Side-chain changes in a minibinder against ketosteroid isomerase

The site on this ketosteroid isomerase from Alcanivoracaceae poses a mixed chemical problem. Aromatic, aliphatic and sulfur-containing side chains lie beside strand glycines that leave the backbone exposed, with glutamates, glutamines and a lysine nearby. A binder has to cover an uneven nonpolar surface while accommodating the polar groups around it.

Target sequence: MSNTVENEIRALVEAWHATVTGGDLDRIMAFYDDDVVAFDAIATLQFVGAAAYREHWAQCLQFMGEGSIVLHSVTVQASDDLAVAWFIDRCSGPNEQGEMESGYTRGTACYRRQGDGWRIVHEHFSMPIDMQTGKAIFDAAP

Starting binder sequence: SIEELLEEFRRAIEEAERRGADPRFLRRMRRAYRRFKEAYDELRRYGGGSWLYRFMLKPSIWSYIQEARRAL

Predicted starting complex, target first:
Amino acid sequence: MSNTVENEIRALVEAWHATVTGGDLDRIMAFYDDDVVAFDAIATLQFVGAAAYREHWAQCLQFMGEGSIVLHSVTVQASDDLAVAWFIDRCSGPNEQGEMESGYTRGTACYRRQGDGWRIVHEHFSMPIDMQTGKAIFDAAP
Amino acid sequence: SIEELLEEFRRAIEEAERRGADPRFLRRMRRAYRRFKEAYDELRRYGGGSWLYRFMLKPSIWSYIQEARRAL
């Protein structure tokens, strides 16, 4: 039933967020198809293939330090072999004074069934843009 | 640190130039460097910037460093 698949994908999205916060690169990369294409909210236009994306993740984890990425909300739509989830993440870390700060990003992940499981074949993270200044908005909140 | 990454980027551009990288590539890299430098100088002058902004700035600079090095 589609409810069962949607619940399975929702659980994978939750597991992904916990895994990212835990910082285990090998476990993070296990979510991805070998041929994944990713659009991150950084200057690089895209990452093609799991090898390139692994290198990017390794650097992100190094830079994240004590930060965390926590799922705020998620919506899932799925068929038998393809699913999409879109979500809002609450990203948190200590500022220069050691006080925890939070900001929100948005993402979309596309899953394809692979055997009895699912792999991410595409994901896209972004920030709202202030078109008047050309700058990303870091204090938008749900 | 962002300052260390910016210095590394500057050096990577200089190395790419010494090894004869395409002038249009070098102009793009220098433009990116100036924009990052400006953003960092604003952070230093006015303080602040959320943790998320500071976090995302670092891998963005790193991606440019890697691109400049690949041109070698």

All structures and binding outcomes here are computed, not measured. The 72-residue binder meets the target mainly through its third helix, which runs from the strands around target C91 and G103 to the helix bearing target Q59, C60 and F63. Each mutant is made from the running best, initially the starting design, and compared with it.

1. L to K at position 5 makes predicted binding far weaker. This leucine in the binder's first helix rests against target F63, and with lysine the complex cannot be modelled reliably. A charged group is probably a poor replacement for hydrocarbon beside this ring.

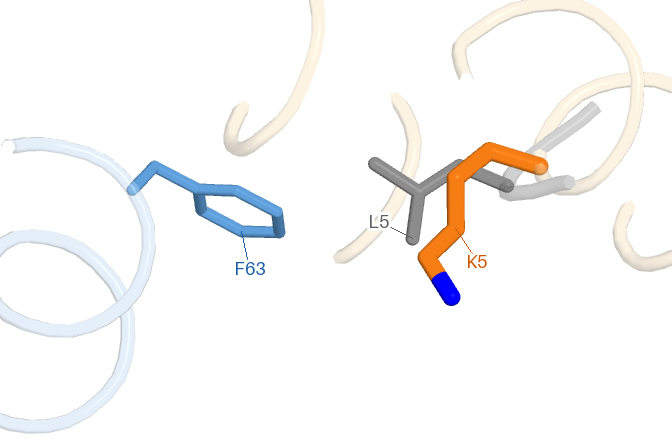
L to K at position 5 beside target F63, with the old side chain gray, the new one orange and target residues blue. Only one of the repeated predictions is pictured each time, with dashes for its possible hydrogen bonds; only those that persist from model to model count as bonds in the text.

2. W to H at position 51 is predicted to be deleterious. Early in the third helix, the tryptophan lies across target M64, G67 and C91 through P94, with a backbone hydrogen bond to target E101. The mutant's placement is uncertain, but the smaller, more polar imidazole presumably cannot cover the same surface.

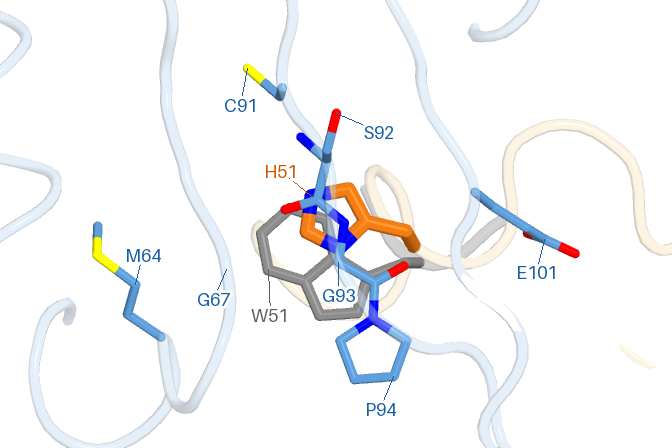
W to H at position 51, with target M64, G67, C91 through P94 and E101.

3. With S to L at position 50, predicted affinity is lower. The serine sits in the loop before the third helix and only grazes target E101 and F138. Those contacts do not explain the loss, and the mutant gives no dependable structure. The loop may need a small or polar residue.

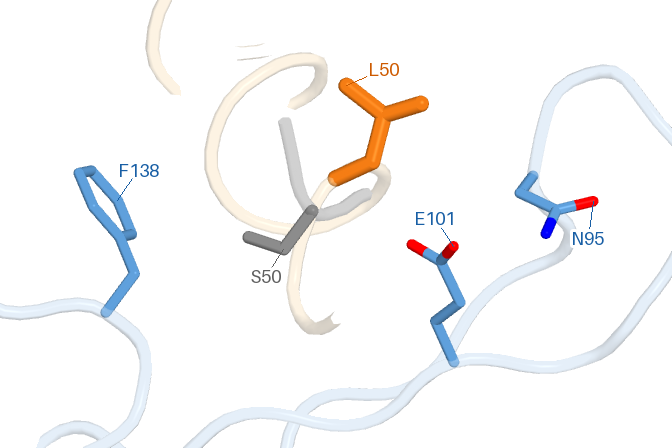
S to L at position 50, with target N95, E101 and F138.

4. W to L at position 51 is strongly disfavored by the calculation. Leucine keeps the position nonpolar, yet no trustworthy arrangement replaces the indole's packing over target C91 through P94. Together with the histidine result, this suggests that the patch needs a broad, flat side chain, and that neither hydrophobicity nor a small ring is enough.

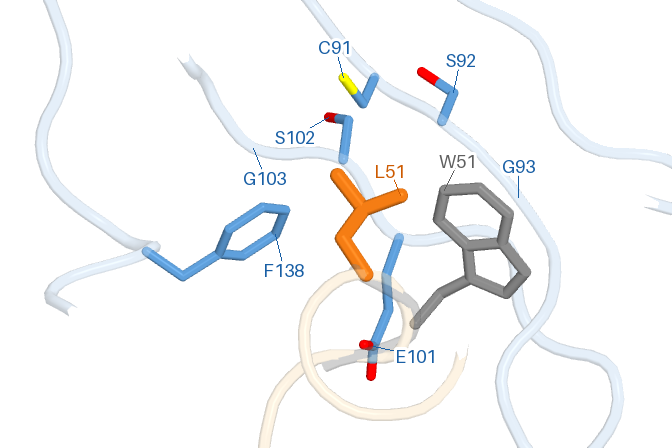
W to L at position 51, with target C91 through G93, E101 through G103 and F138.

5. R to E at position 54 is predicted to be neutral. The arginine, in the third helix, lies against target E96 and forms a salt bridge with it, whereas glutamate puts like charges close together. Tolerance of this reversal suggests that the pair contributes little, perhaps because water screens it. The running best keeps arginine.

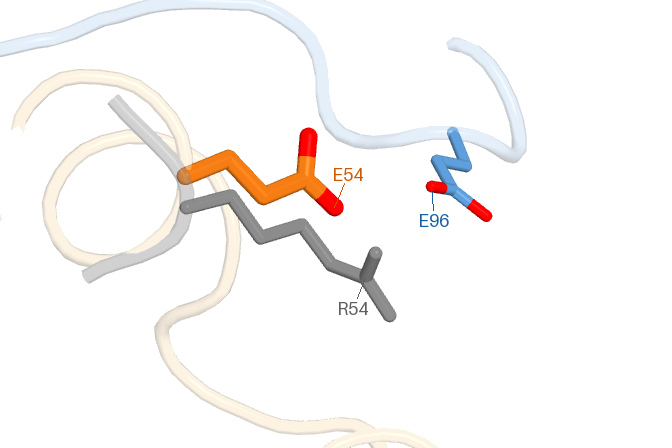
R to E at position 54, with target E96.

6. L to W at position 52 weakens predicted binding. This third-helix leucine nestles among target C91, G103, T105, M127 and F138. The mutant cannot be placed with confidence, so crowding is only an inference, but an indole is probably too large for a space that leucine already fills.

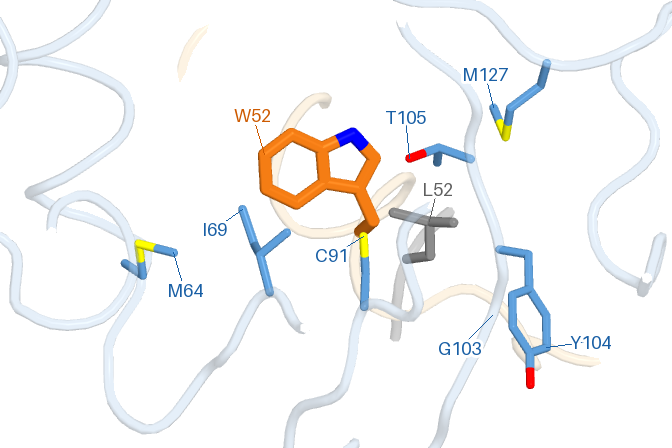
L to W at position 52, with target M64, I69, C91, G103 through T105 and M127.

7. For L to Y at position 5, predicted affinity is much lower. An aromatic ring could in principle pair with target F63, but no well-defined complex emerges. Since lysine also fares badly, leucine's compact, nonpolar shape seems to matter, either against the target or within the binder's own fold.

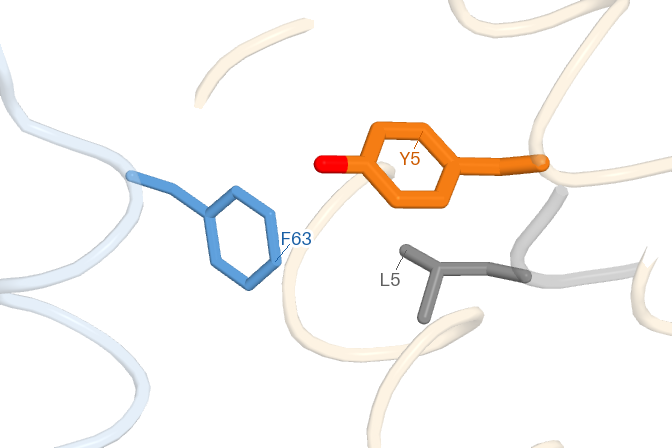
L to Y at position 5, with target F63.

8. P to I at position 59 makes predicted binding stronger. The binder's proline touches target I42 and F63; isoleucine keeps both and also reaches target C60. The branched side chain probably fills this nonpolar recess better, and restoring a backbone NH may steady the third helix. This mutant becomes the running best.

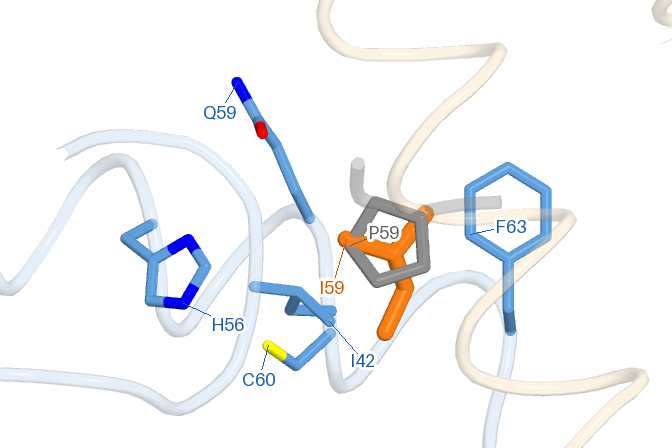
P to I at position 59, with target I42, H56, Q59, C60 and F63.

9. R to K at position 70 leaves predicted affinity about the same. Near the end of the third helix, arginine forms a salt bridge with target E55, which lysine only brushes. The bridge appears dispensable, at least while the positive charge remains. The substitution is not carried forward.

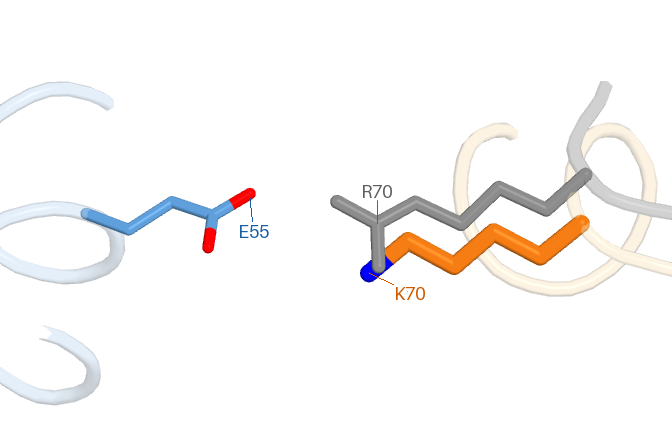
R to K at position 70, with target E55.

10. W to N at position 62 is predicted to be beneficial. The third-helix tryptophan leans on target Q59 and F63, while asparagine keeps the F63 contact and hydrogen-bonds to Q59. Elsewhere, binder L52 gains contact with target T105 and binder M56 loses contact with target M127. An amide may suit the glutamine better than a bulky ring does, though the repacking could also contribute. The running best now carries I59 and N62.

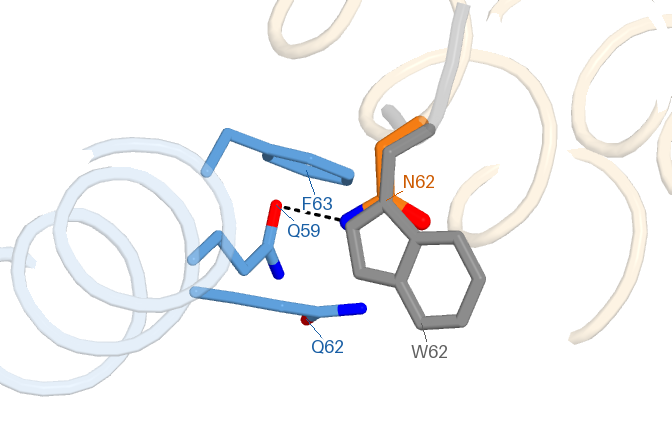
W to N at position 62, with target Q59, Q62 and F63.

11. Y to F at position 40 is neutral in the calculation. Neither ring makes a persistent contact with the target from this spot in the second helix, so removing the hydroxyl presumably changes little at the interface. Tyrosine stays.

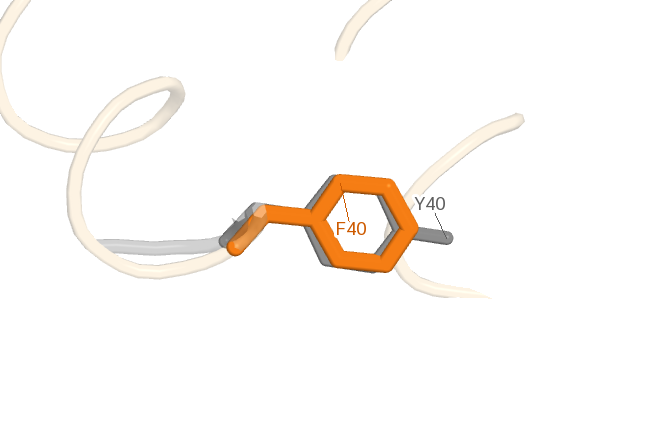
Y to F at position 40, with no target residue near enough to draw.

12. F to W at position 55 is favored by the calculation. In the running best, this third-helix phenylalanine sits against target F63 and M64. Tryptophan retains both, extends to target C60 and I69, and hydrogen-bonds to the C60 backbone. The indole probably helps by combining a larger nonpolar face with an NH donor that phenylalanine lacks. W55 joins the running best.

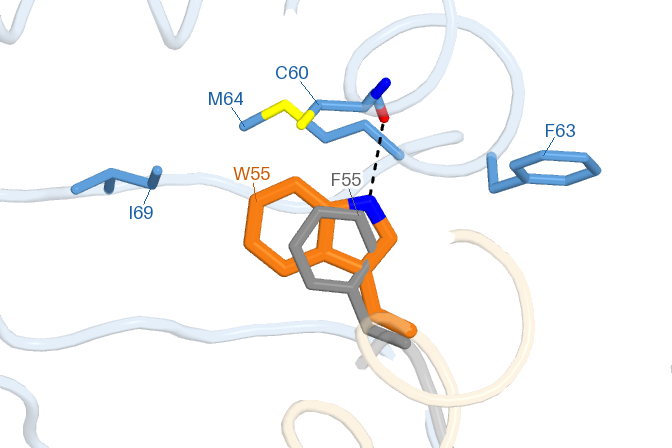
F to W at position 55, with target C60, F63, M64 and I69.

13. With Q to M at position 66, predicted binding is essentially unchanged. Glutamine, late in the third helix, skims target Q59, whereas methionine settles against target E55 and Q59. Laying a nonpolar chain on these polar residues seems to earn little, and glutamine is retained.

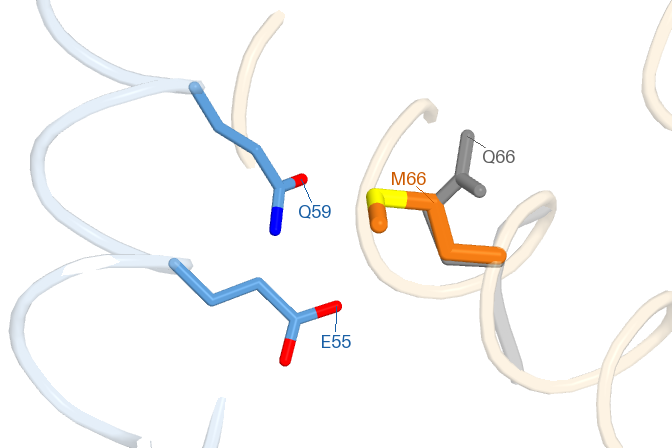
Q to M at position 66, with target E55 and Q59.

14. E to D at position 42 has no clear effect on predicted affinity. This second-helix glutamate forms a salt bridge with target K135 in the starting design but hardly reaches it in the running best. The shorter aspartate has no lasting target contact, and there is apparently little left to lose. Glutamate stays.

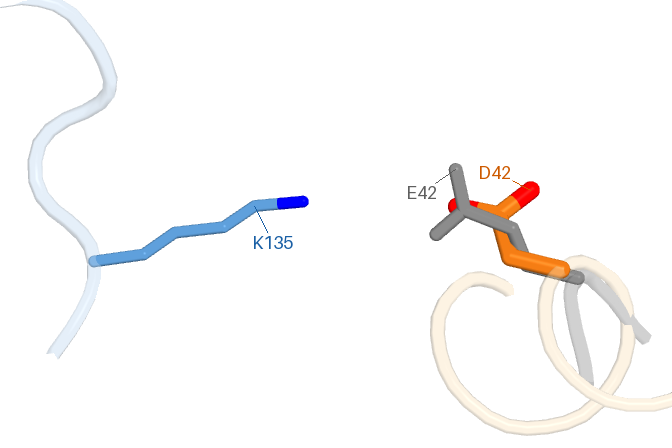
E to D at position 42, with target K135.

15. K to S at position 58 is predicted to be neutral. Both residues contact target F63 from the third helix. That suggests the contact depends on atoms near the backbone, with little need for lysine's length or charge. The running best is unchanged.

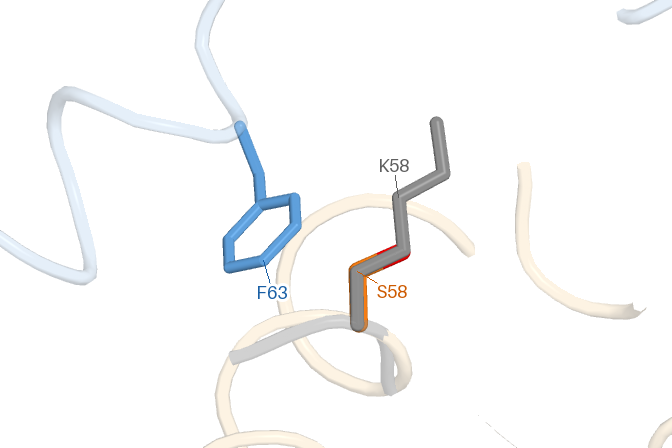
K to S at position 58, with target F63.

16. I to A at position 59 lowers predicted affinity. The binder's isoleucine now touches target I42, Q59 and C60, of which alanine keeps only C60. Alanine has a backbone NH and suits a helix well, so isoleucine's advantage over it likely comes from filling space. The earlier gain may therefore reflect more than the removal of proline. Isoleucine is kept.

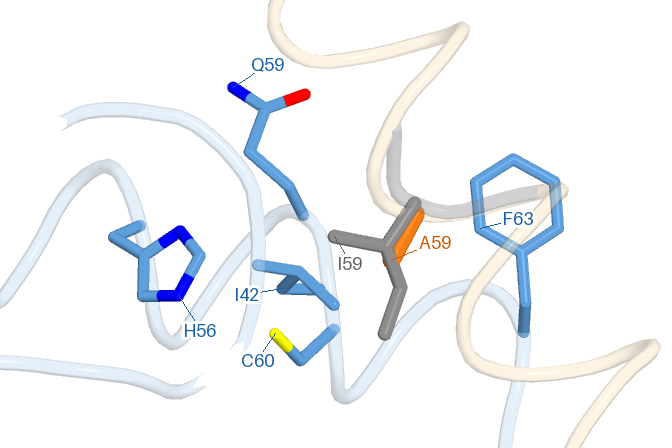
I to A at position 59, with target I42, H56, Q59, C60 and F63.

17. S to V at position 63 is neither favored nor disfavored by the calculation. The binder's serine, in the third helix, has a backbone hydrogen bond with target Q59, while valine makes only glancing contact with target A43 and Q59. That bond seems to add little, and the substitution is not adopted.

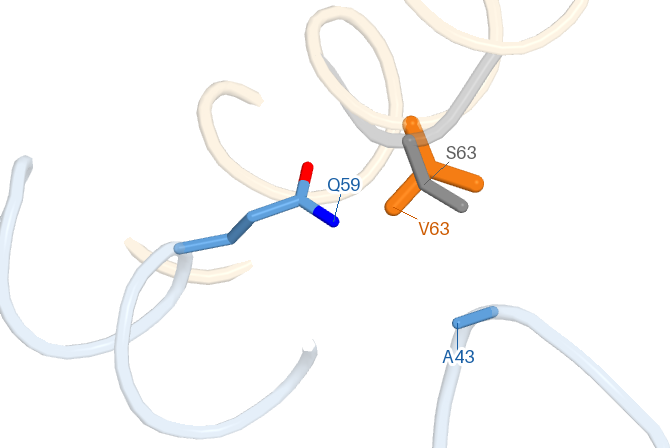
S to V at position 63, with target A43 and Q59.

18. R to K at position 70, now in a binder carrying N62 and W55, again leaves predicted binding about the same. This time arginine and lysine alike scarcely reach target E55, so the exchange has little interaction to disturb. Arginine remains.

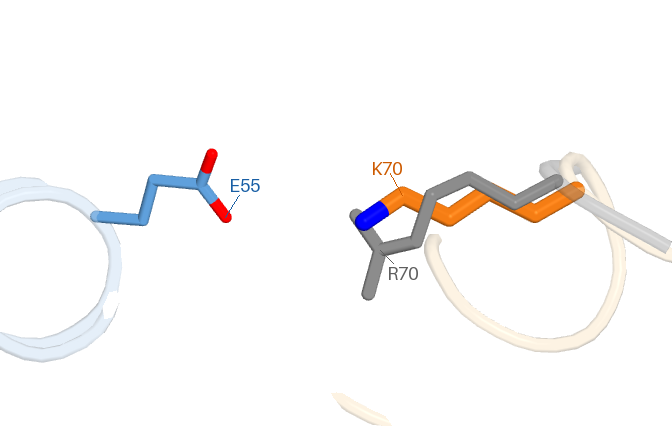
R to K at position 70, with target E55.

19. For R to L at position 54, predicted affinity holds steady. Leucine still lies against target E96 but cannot form the salt bridge. Positive, negative and nonpolar side chains all fare similarly here, which argues that this position contributes little specificity. The running best keeps arginine.

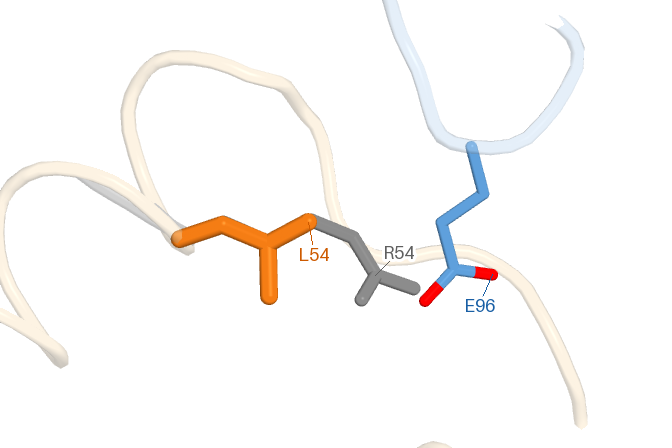
R to L at position 54, with target E96.

The best design overall is mutant 12, which combines P to I at position 59, W to N at position 62 and F to W at position 55. Its predicted binding is far stronger than that of the starting design, and its interface is modelled with confidence.

Final binder sequence: SIEELLEEFRRAIEEAERRGADPRFLRRMRRAYRRFKEAYDELRRYGGGSWLYRWMLKISINSYIQEARRAL

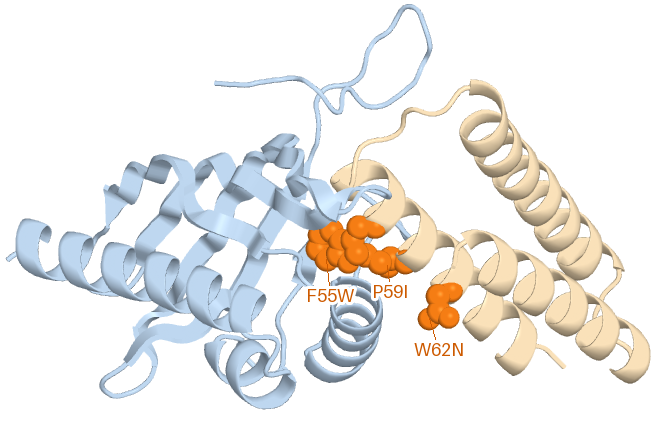
The whole final complex, with the target pale blue, the binder pale orange and the side chains that differ from the start as orange spheres.

Against this target, the predictions favor a helix whose nonpolar side chains are each sized to their own patch. They prefer a broad indole at binder position 51, over target C91 through P94, and leucine at position 52, between the target's strands and its M127 and F138. Tryptophan at position 55 offers both packing and a hydrogen bond to the target C60 backbone, while isoleucine at position 59 fills the space by target I42 and C60. A small amide at position 62 partners target Q59, and leucine at position 5 adds cover for target F63.

The calculation disfavors lysine or tyrosine at binder position 5, leucine in the loop at 50, smaller side chains at 51, an indole at 52, and alanine or proline at 59. It is largely indifferent to the substitutions tried at 40, 42, 54, 58, 63, 66 and 70, even those that remove a salt bridge. What the predictions favor is close fit on the nonpolar surface, with hydrogen bonds supplied by side chains that also pack against it.